User: How can an antibody cover a surface where greasy side chains lie among acidic and basic ones, when burying a charge without a partner is costly? That is the problem at this site on the CRISPR-associated endoribonuclease Cas2, from the Terrabacteria group. The binder is an antibody Fv.

Target: MRCLLIYDIPDDRVRTKIADFCLDYGLDRVQYSAFLGRLSPNQQEELMLKIEERIGKAAARVHLFPLCKEDWRKRLVVEQGMDE

Starting design: VH: EVQLVESGAEVKKPGASVKVSCKASGYNFEKSFMHWVRQAPGQRLEWMGWILIIIGATKYSQKFQDRVTITRDTSASTAYMELSSLRSEDTAIYYCAREIWETKRTPKGATAELKLYWGQGTLVTVSS VL: QSALTQPASVSGSPGQSITISCTGTSSDVRIMIYVSWFQQHPGKAPKLMLYDVSKRASGVSSRFSGSKSGNTASLTISGLQAEDEADYYCSSDDIFTDPVFGGGTKLTVL

Predicted structure:
Amino acid sequence: MRCLLIYDIPDDRVRTKIADFCLDYGLDRVQYSAFLGRLSPNQQEELMLKIEERIGKAAARVHLFPLCKEDWRKRLVVEQGMDE
Amino acid sequence: EVQLVESGAEVKKPGASVKVSCKASGYNFEKSFMHWVRQAPGQRLEWMGWILIIIGATKYSQKFQDRVTITRDTSASTAYMELSSLRSEDTAIYYCAREIWETKRTPKGATAELKLYWGQGTLVTVSS
Amino acid sequence: QSALTQPASVSGSPGQSITISCTGTSSDVRIMIYVSWFQQHPGKAPKLMLYDVSKRASGVSSRFSGSKSGNTASLTISGLQAEDEADYYCSSDDIFTDPVFGGGTKLTVL
């Protein structure tokens, strides 16, 4: 299933590592903080868990959109520390 | 060889609308953002909006959001920008710009390189 | 708030180095995460010179370099040449906020 992953992560070290995770899972960068590619449901969950673990308590906003015609509203969301 | 070809120059009266097309070739059309940027004579570059081609999602500059519509036709590899309720201050060159990231994968890992391609610009003149 | 501030003009002589600054006017540190630099000659579309602060676009001379310190990014052109005379724009880009351009800097080679 084709997925779009986007993020807003202020910490440089965290942001670099998250980008590496996206590339390691076979996603291609399509914007500075946006990645596109095919992920199985297991890969989607595994990637988001790795991202969550690496973020720890850092401020972050991470959205994963499964891209089928009906799934726009079903995106997986990780957001913390961004809403002050 | 990524190329972007915009539609020809236009002369419009105040209150009219204009629709500029941007035909893309090369690279997977769906795997890119298309930006629209304008520049009035002697003025700075001004971002108007983008479209993520694969899903048709758009983001518009707050300045233009009430008057601009960005669309695409994937079968024609073409993006469009329509600006309504034209004023004389809308006289400008309108550029499409295609944001493409090329991923290179090696056994050591992956890197990505930004390639940004611009259309030739479309002059829109708004005069009475 | 998200505006980027550049000097209106800078000048230098052939062979010198010059630096053009780009300063975010917002306390939001995200404005300076991803900075790009564009060169524009009269009557032409802009050309990407640098992206992600310091990475040169394909085919861009190593005379062009970029850096960032605090809320200010810098474009440095060494070995200044007549063809470097142009307008230079910085920009910031982030998927969650609007892309923004600086006001531009006219570089004059004397």

Advisor: It has to match nonpolar surfaces while leaving polar groups with partners or access to water. Every structure and binding effect discussed here is predicted by computation, and none is measured experimentally.

H: and L: mark the binder's heavy and light chains, target residues have no prefix, and numbering is sequential along each chain. Each mutant is compared with the reference, the best design so far, which begins as the starting design.

User: What does L:D52H do?

Advisor: It is predicted to be severely damaging. In CDR-L2, L:Asp52 rests against Tyr32 and shares a hydrogen bond with it that involves backbone. The histidine mutant has no reliable pose, so its contacts are unknown. A bulkier ring without the negative charge may fit poorly here.

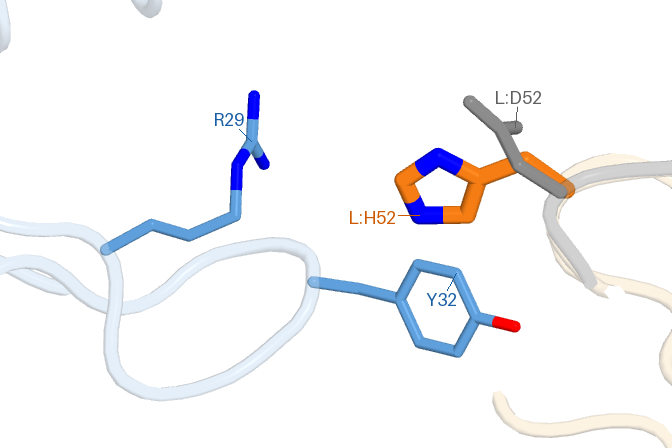
L:D52H near Arg29 and Tyr32, overlaid on the reference pose, with the old side chain gray, the new one orange and target residues blue. Here and below, any dashes link polar atoms that lie close in one sampled model; the description keeps to bonds found in a majority of the models.

User: And L:Y34T, in CDR-L1?

Advisor: Predicted affinity falls sharply. L:Tyr34 hydrogen-bonds to Arg15 and Ser33 and lies against Tyr32. The mutant cannot be placed with confidence, but threonine, despite its hydroxyl, probably lacks the reach and broad face of tyrosine.

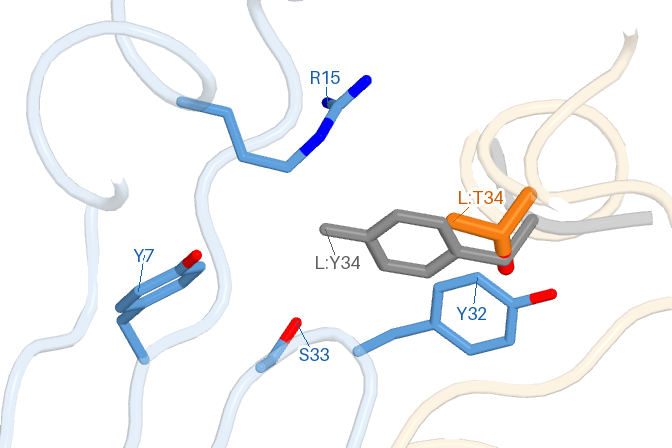
L:Y34T beside Tyr7, Arg15, Tyr32 and Ser33.

User: What about L:Y34I?

Advisor: It comes out behind in the prediction, though less drastically. The pose is again uncertain. Isoleucine offers neither a ring for Tyr32 nor a hydroxyl for Arg15 and Ser33, which suggests that hydrophobicity alone is insufficient.

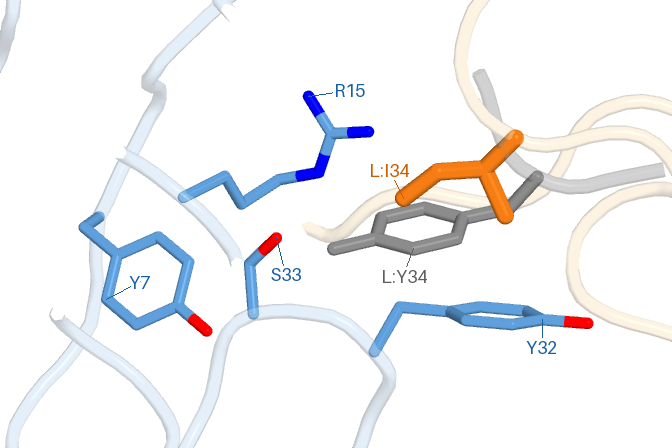
L:Y34I with Tyr7, Arg15, Tyr32 and Ser33.

User: How does H:A110L fare?

Advisor: It is predicted to be advantageous and becomes the reference. This CDR-H3 position touches Leu23 both before and after, and leucine plausibly covers more of that nonpolar helix residue. Elsewhere, L:Ile95 gains a backbone hydrogen bond with Gln31, while H:Arg105 loses its bond to the Leu23 backbone.

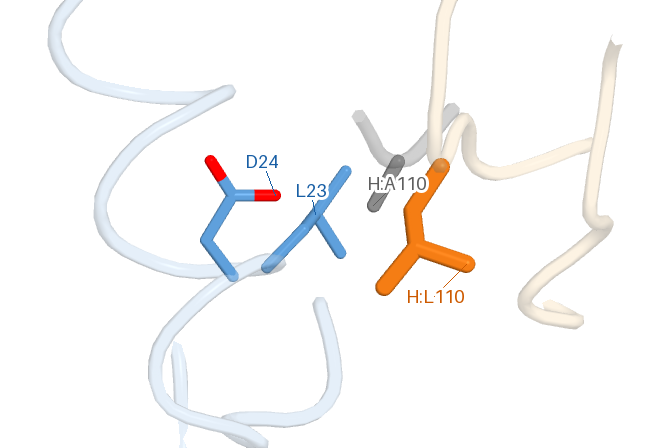
H:A110L next to Leu23 and Asp24.

User: What happens with H:A57N?

Advisor: Predicted affinity falls, so alanine stays. Neither residue makes a lasting target contact from this CDR-H2 position. H:Leu52 loses touch with Leu4, but other contacts appear, and the cause remains unclear.

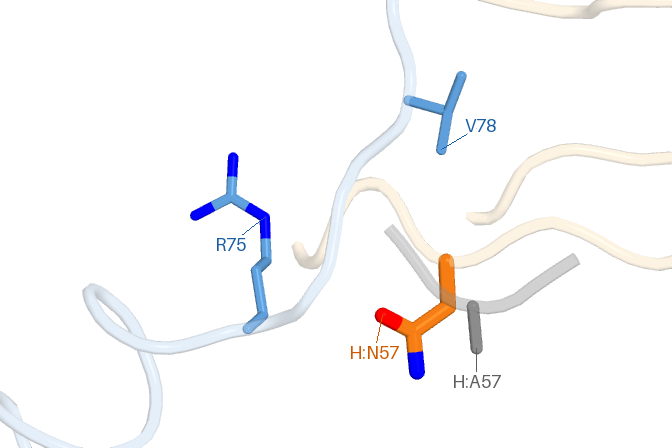
H:A57N with Arg75 and Val78.

User: Suppose CDR-L1 takes L:I33R?

Advisor: That mutant comes out ahead in the prediction and is the new reference. Isoleucine only grazes Pro10 and Arg15, whereas arginine forms a salt bridge with Asp8 and lies along Arg15. Pairing with the acid apparently outweighs the nearby positive charge.

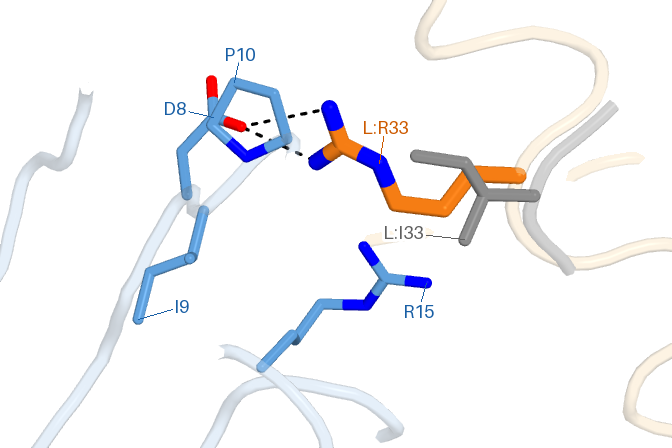
L:I33R among Asp8, Ile9, Pro10 and Arg15.

User: What about H:L52F together with H:G109K?

Advisor: Predicted affinity rises, and both mutations enter the reference. H:Phe52 keeps the leucine's contact with Leu4 and also reaches Val30, spanning more of the hydrophobic strand surface. H:Lys109 forms a salt bridge with Asp20, where glycine had no steady contact. Either could help, and this mutant cannot separate them.

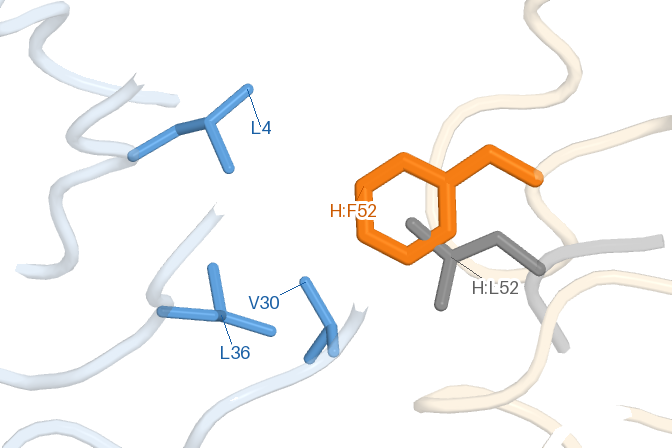
H:L52F with Leu4, Val30 and Leu36.

User: How does CDR-L3 respond to L:I95Q?

Advisor: The mutation is predicted to be highly damaging. L:Ile95 nestles against Ile6, Gln31, Ser33 and Ala34, with a backbone hydrogen bond to Gln31. Glutamine bonds to the Ser33 backbone but gives up Ile6, Ala34 and the bond to Gln31. A polar amide seems a poor trade for that nonpolar fit.

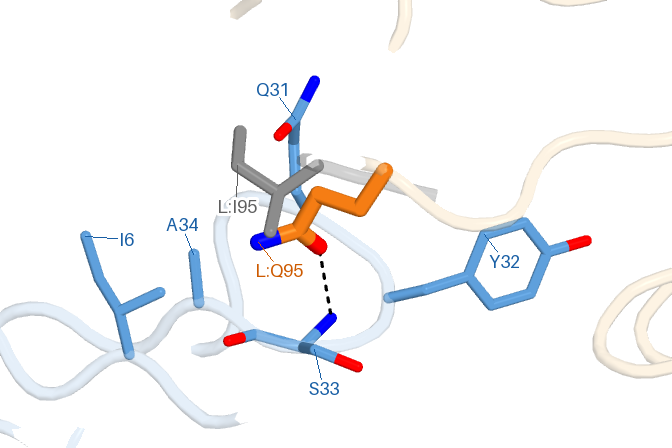
L:I95Q with Ile6, Gln31, Tyr32, Ser33 and Ala34, the reference overlaid on the mutant's pose.

User: What does the reversion L:R33I do in the current reference?

Advisor: It comes out behind in the prediction. Isoleucine still touches Arg15, but its salt bridge with Asp8 is gone, as are hydrogen bonds from L:Asp52 and L:Asp94. This supports the value of a positive charge here, and arginine stays.

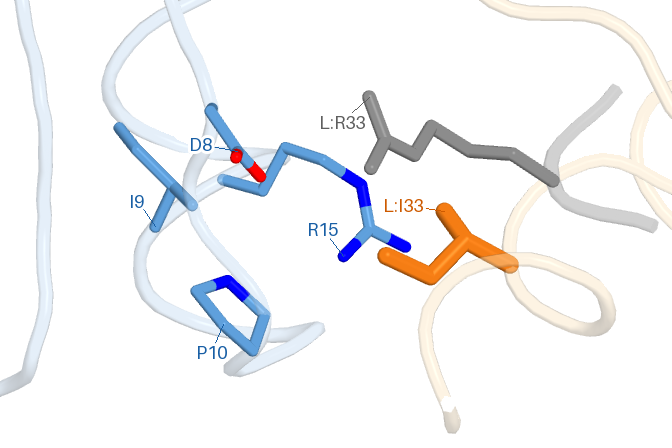
L:R33I among Asp8, Ile9, Pro10 and Arg15.

User: And L:S36A?

Advisor: It is predicted to be tolerated, with essentially no change, and the reference keeps serine. L:Ser36 hydrogen-bonds to Tyr32, which alanine merely brushes. That bond may be worth little, or a new salt bridge between L:Lys68 and Asp12 may offset its loss.

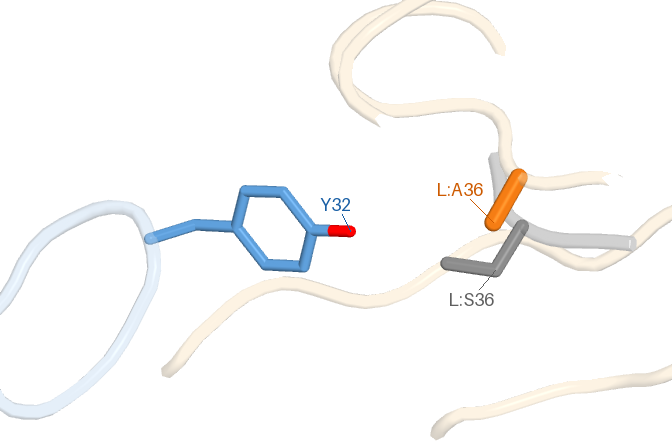
L:S36A beside Tyr32.

User: What is the effect of H:K109V?

Advisor: Predicted affinity falls. Valine is short and uncharged, loses the salt bridge with Asp20 and finds no stable contact. Hydrogen bonds gained by H:Thr103 and H:Arg105 do not make up the difference. This suggests that lysine contributes in its own right, though it leaves the share of H:Phe52 unsettled.

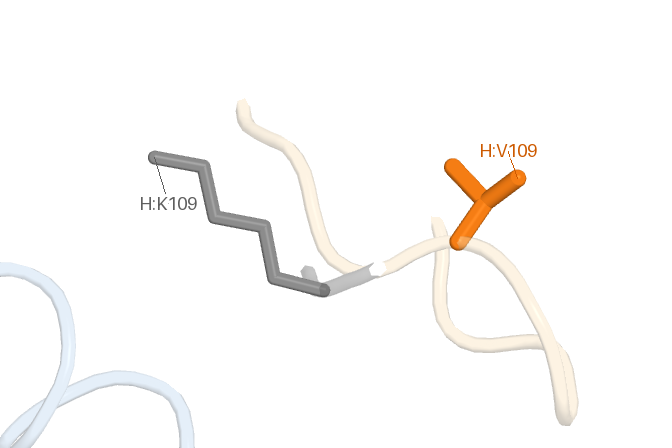
H:K109V, the reference overlaid on the mutant's pose, with no target residue near enough to draw.

User: What about L:D93Y, in CDR-L3?

Advisor: It is predicted to be damaging. L:Asp93 hydrogen-bonds to Gln31 and touches Tyr32. Tyrosine touches both but loses the bond, and heavy-chain contacts with Arg2, Leu4 and Gln31 disappear. A small hydrogen-bond acceptor seems to suit this spot better than a large ring.

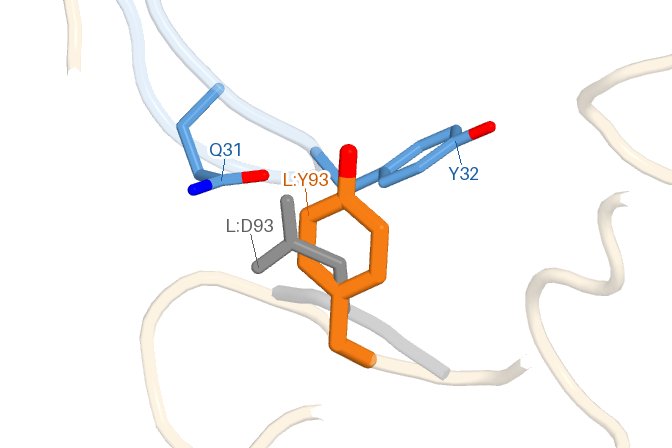
L:D93Y next to Gln31 and Tyr32.

User: How do H:A57E and L:Y34Q behave together?

Advisor: The pair comes out far behind in the prediction. The binder shifts on the target, and H:Glu57 forms a salt bridge with Arg2 and touches Arg38, where alanine had no steady partner. L:Gln34 bonds to Glu70, abandoning the tyrosine's contacts with Arg15 and Tyr32. Losing tyrosine is a plausible cause given the earlier mutants, but the two effects cannot be disentangled.

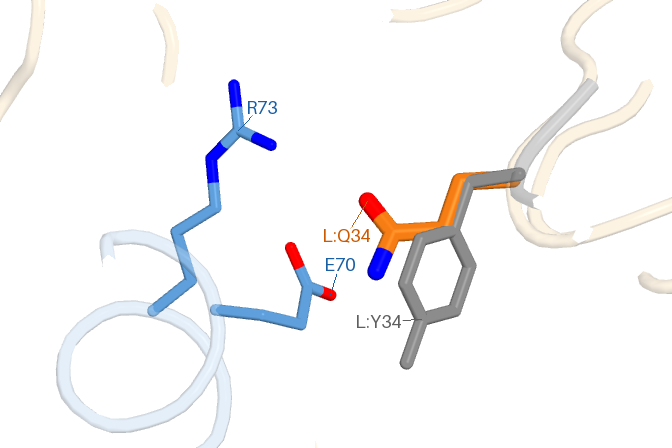
L:Y34Q with Glu70 and Arg73, the reference overlaid on the mutant's pose.

User: What does H:F33L do in CDR-H1?

Advisor: It lowers predicted affinity. H:Phe33 covers Val30 and Gln31, while leucine reaches only Gln31, and H:Phe52 also loses Leu4. The larger ring probably fills out this hydrophobic patch and may support its neighbor.

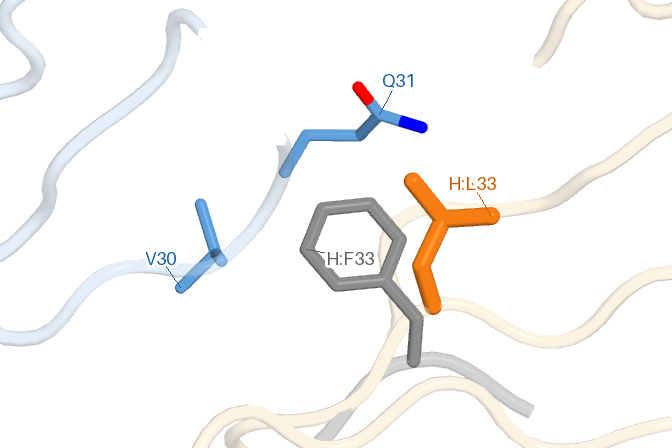
H:F33L beside Val30 and Gln31.

User: And L:I95F combined with L:F96Y?

Advisor: The combination is predicted to be damaging. L:Phe95 retains Ile6, Ser33, Ala34 and the backbone bond to Gln31, but no longer fits closely against Gln31. L:Tyr96 keeps the phenylalanine's contacts with Ile6, Tyr7 and Asp8 and adds Arg61. Nearby, L:Asp94 loses its bond to the Ser33 backbone. The loss cannot be assigned to either mutation alone.

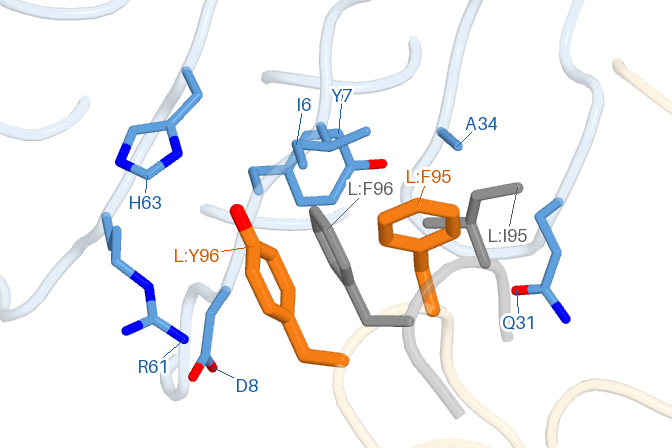
L:I95F and L:F96Y with Ile6, Tyr7, Asp8, Gln31, Ala34, Arg61 and His63.

User: What about L:I95Y by itself?

Advisor: Predicted affinity falls steeply. Tyrosine keeps Ile6, Ala34 and the backbone bond to Gln31, but loses the isoleucine's snug fit against Gln31 and Ser33. L:Asp94 again loses its bond to the Ser33 backbone. Taken with the other mutants here, this points to a need for a compact, nonpolar side chain.

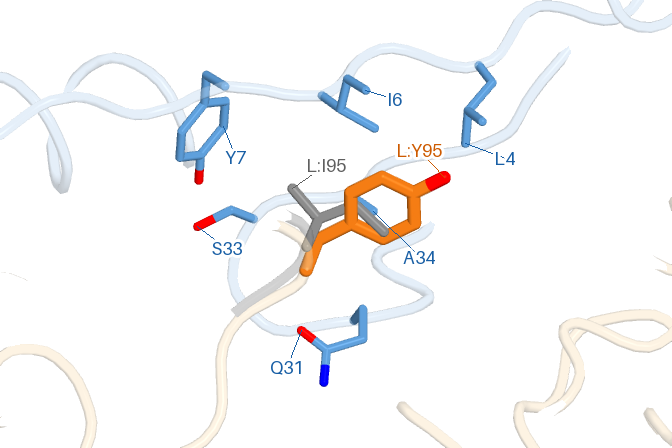
L:I95Y with Leu4, Ile6, Tyr7, Gln31, Ser33 and Ala34.

User: Which design is best overall?

Advisor: The reference carrying H:L52F, H:G109K, H:A110L and L:I33R. It comes out far ahead of the starting design in the prediction, with a confidently modelled interface.

Final design: VH: EVQLVESGAEVKKPGASVKVSCKASGYNFEKSFMHWVRQAPGQRLEWMGWIFIIIGATKYSQKFQDRVTITRDTSASTAYMELSSLRSEDTAIYYCAREIWETKRTPKKLTAELKLYWGQGTLVTVSS VL: QSALTQPASVSGSPGQSITISCTGTSSDVRIMRYVSWFQQHPGKAPKLMLYDVSKRASGVSSRFSGSKSGNTASLTISGLQAEDEADYYCSSDDIFTDPVFGGGTKLTVL

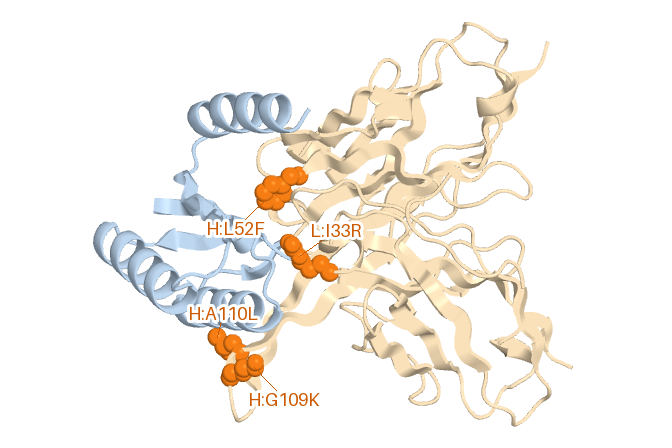
The whole final complex, with the target pale blue, the binder pale orange and side chains that differ from the start as orange spheres.

User: So what does this target want from a binder?

Advisor: The predictions favor close coverage of the stretch from Val30 to Ala34 and the nearby Leu4 and Ile6. That means an aromatic ring at H:33, compact isoleucine at L:95, and tyrosine at L:34 to lie against Tyr32 and bond to Arg15. Aspartate is preferred at L:52 and L:93, beside Tyr32 and Gln31. H:Phe52, H:Trp101 and L:Phe96 add aromatic coverage, although none is changed alone.

Around that center, the predictions favor long, positive side chains facing acids, with L:Arg33 at Asp8 and H:Lys109 at Asp20, and leucine at H:110 against Leu23. The L:Ser36 hydroxyl appears dispensable.

They disfavor replacing L:Tyr34, shrinking H:Phe33, putting rings at L:52 or L:93, placing an amide or a ring at L:95, introducing asparagine at H:57, and trading the positive charges at L:33 and H:109 for hydrophobic side chains.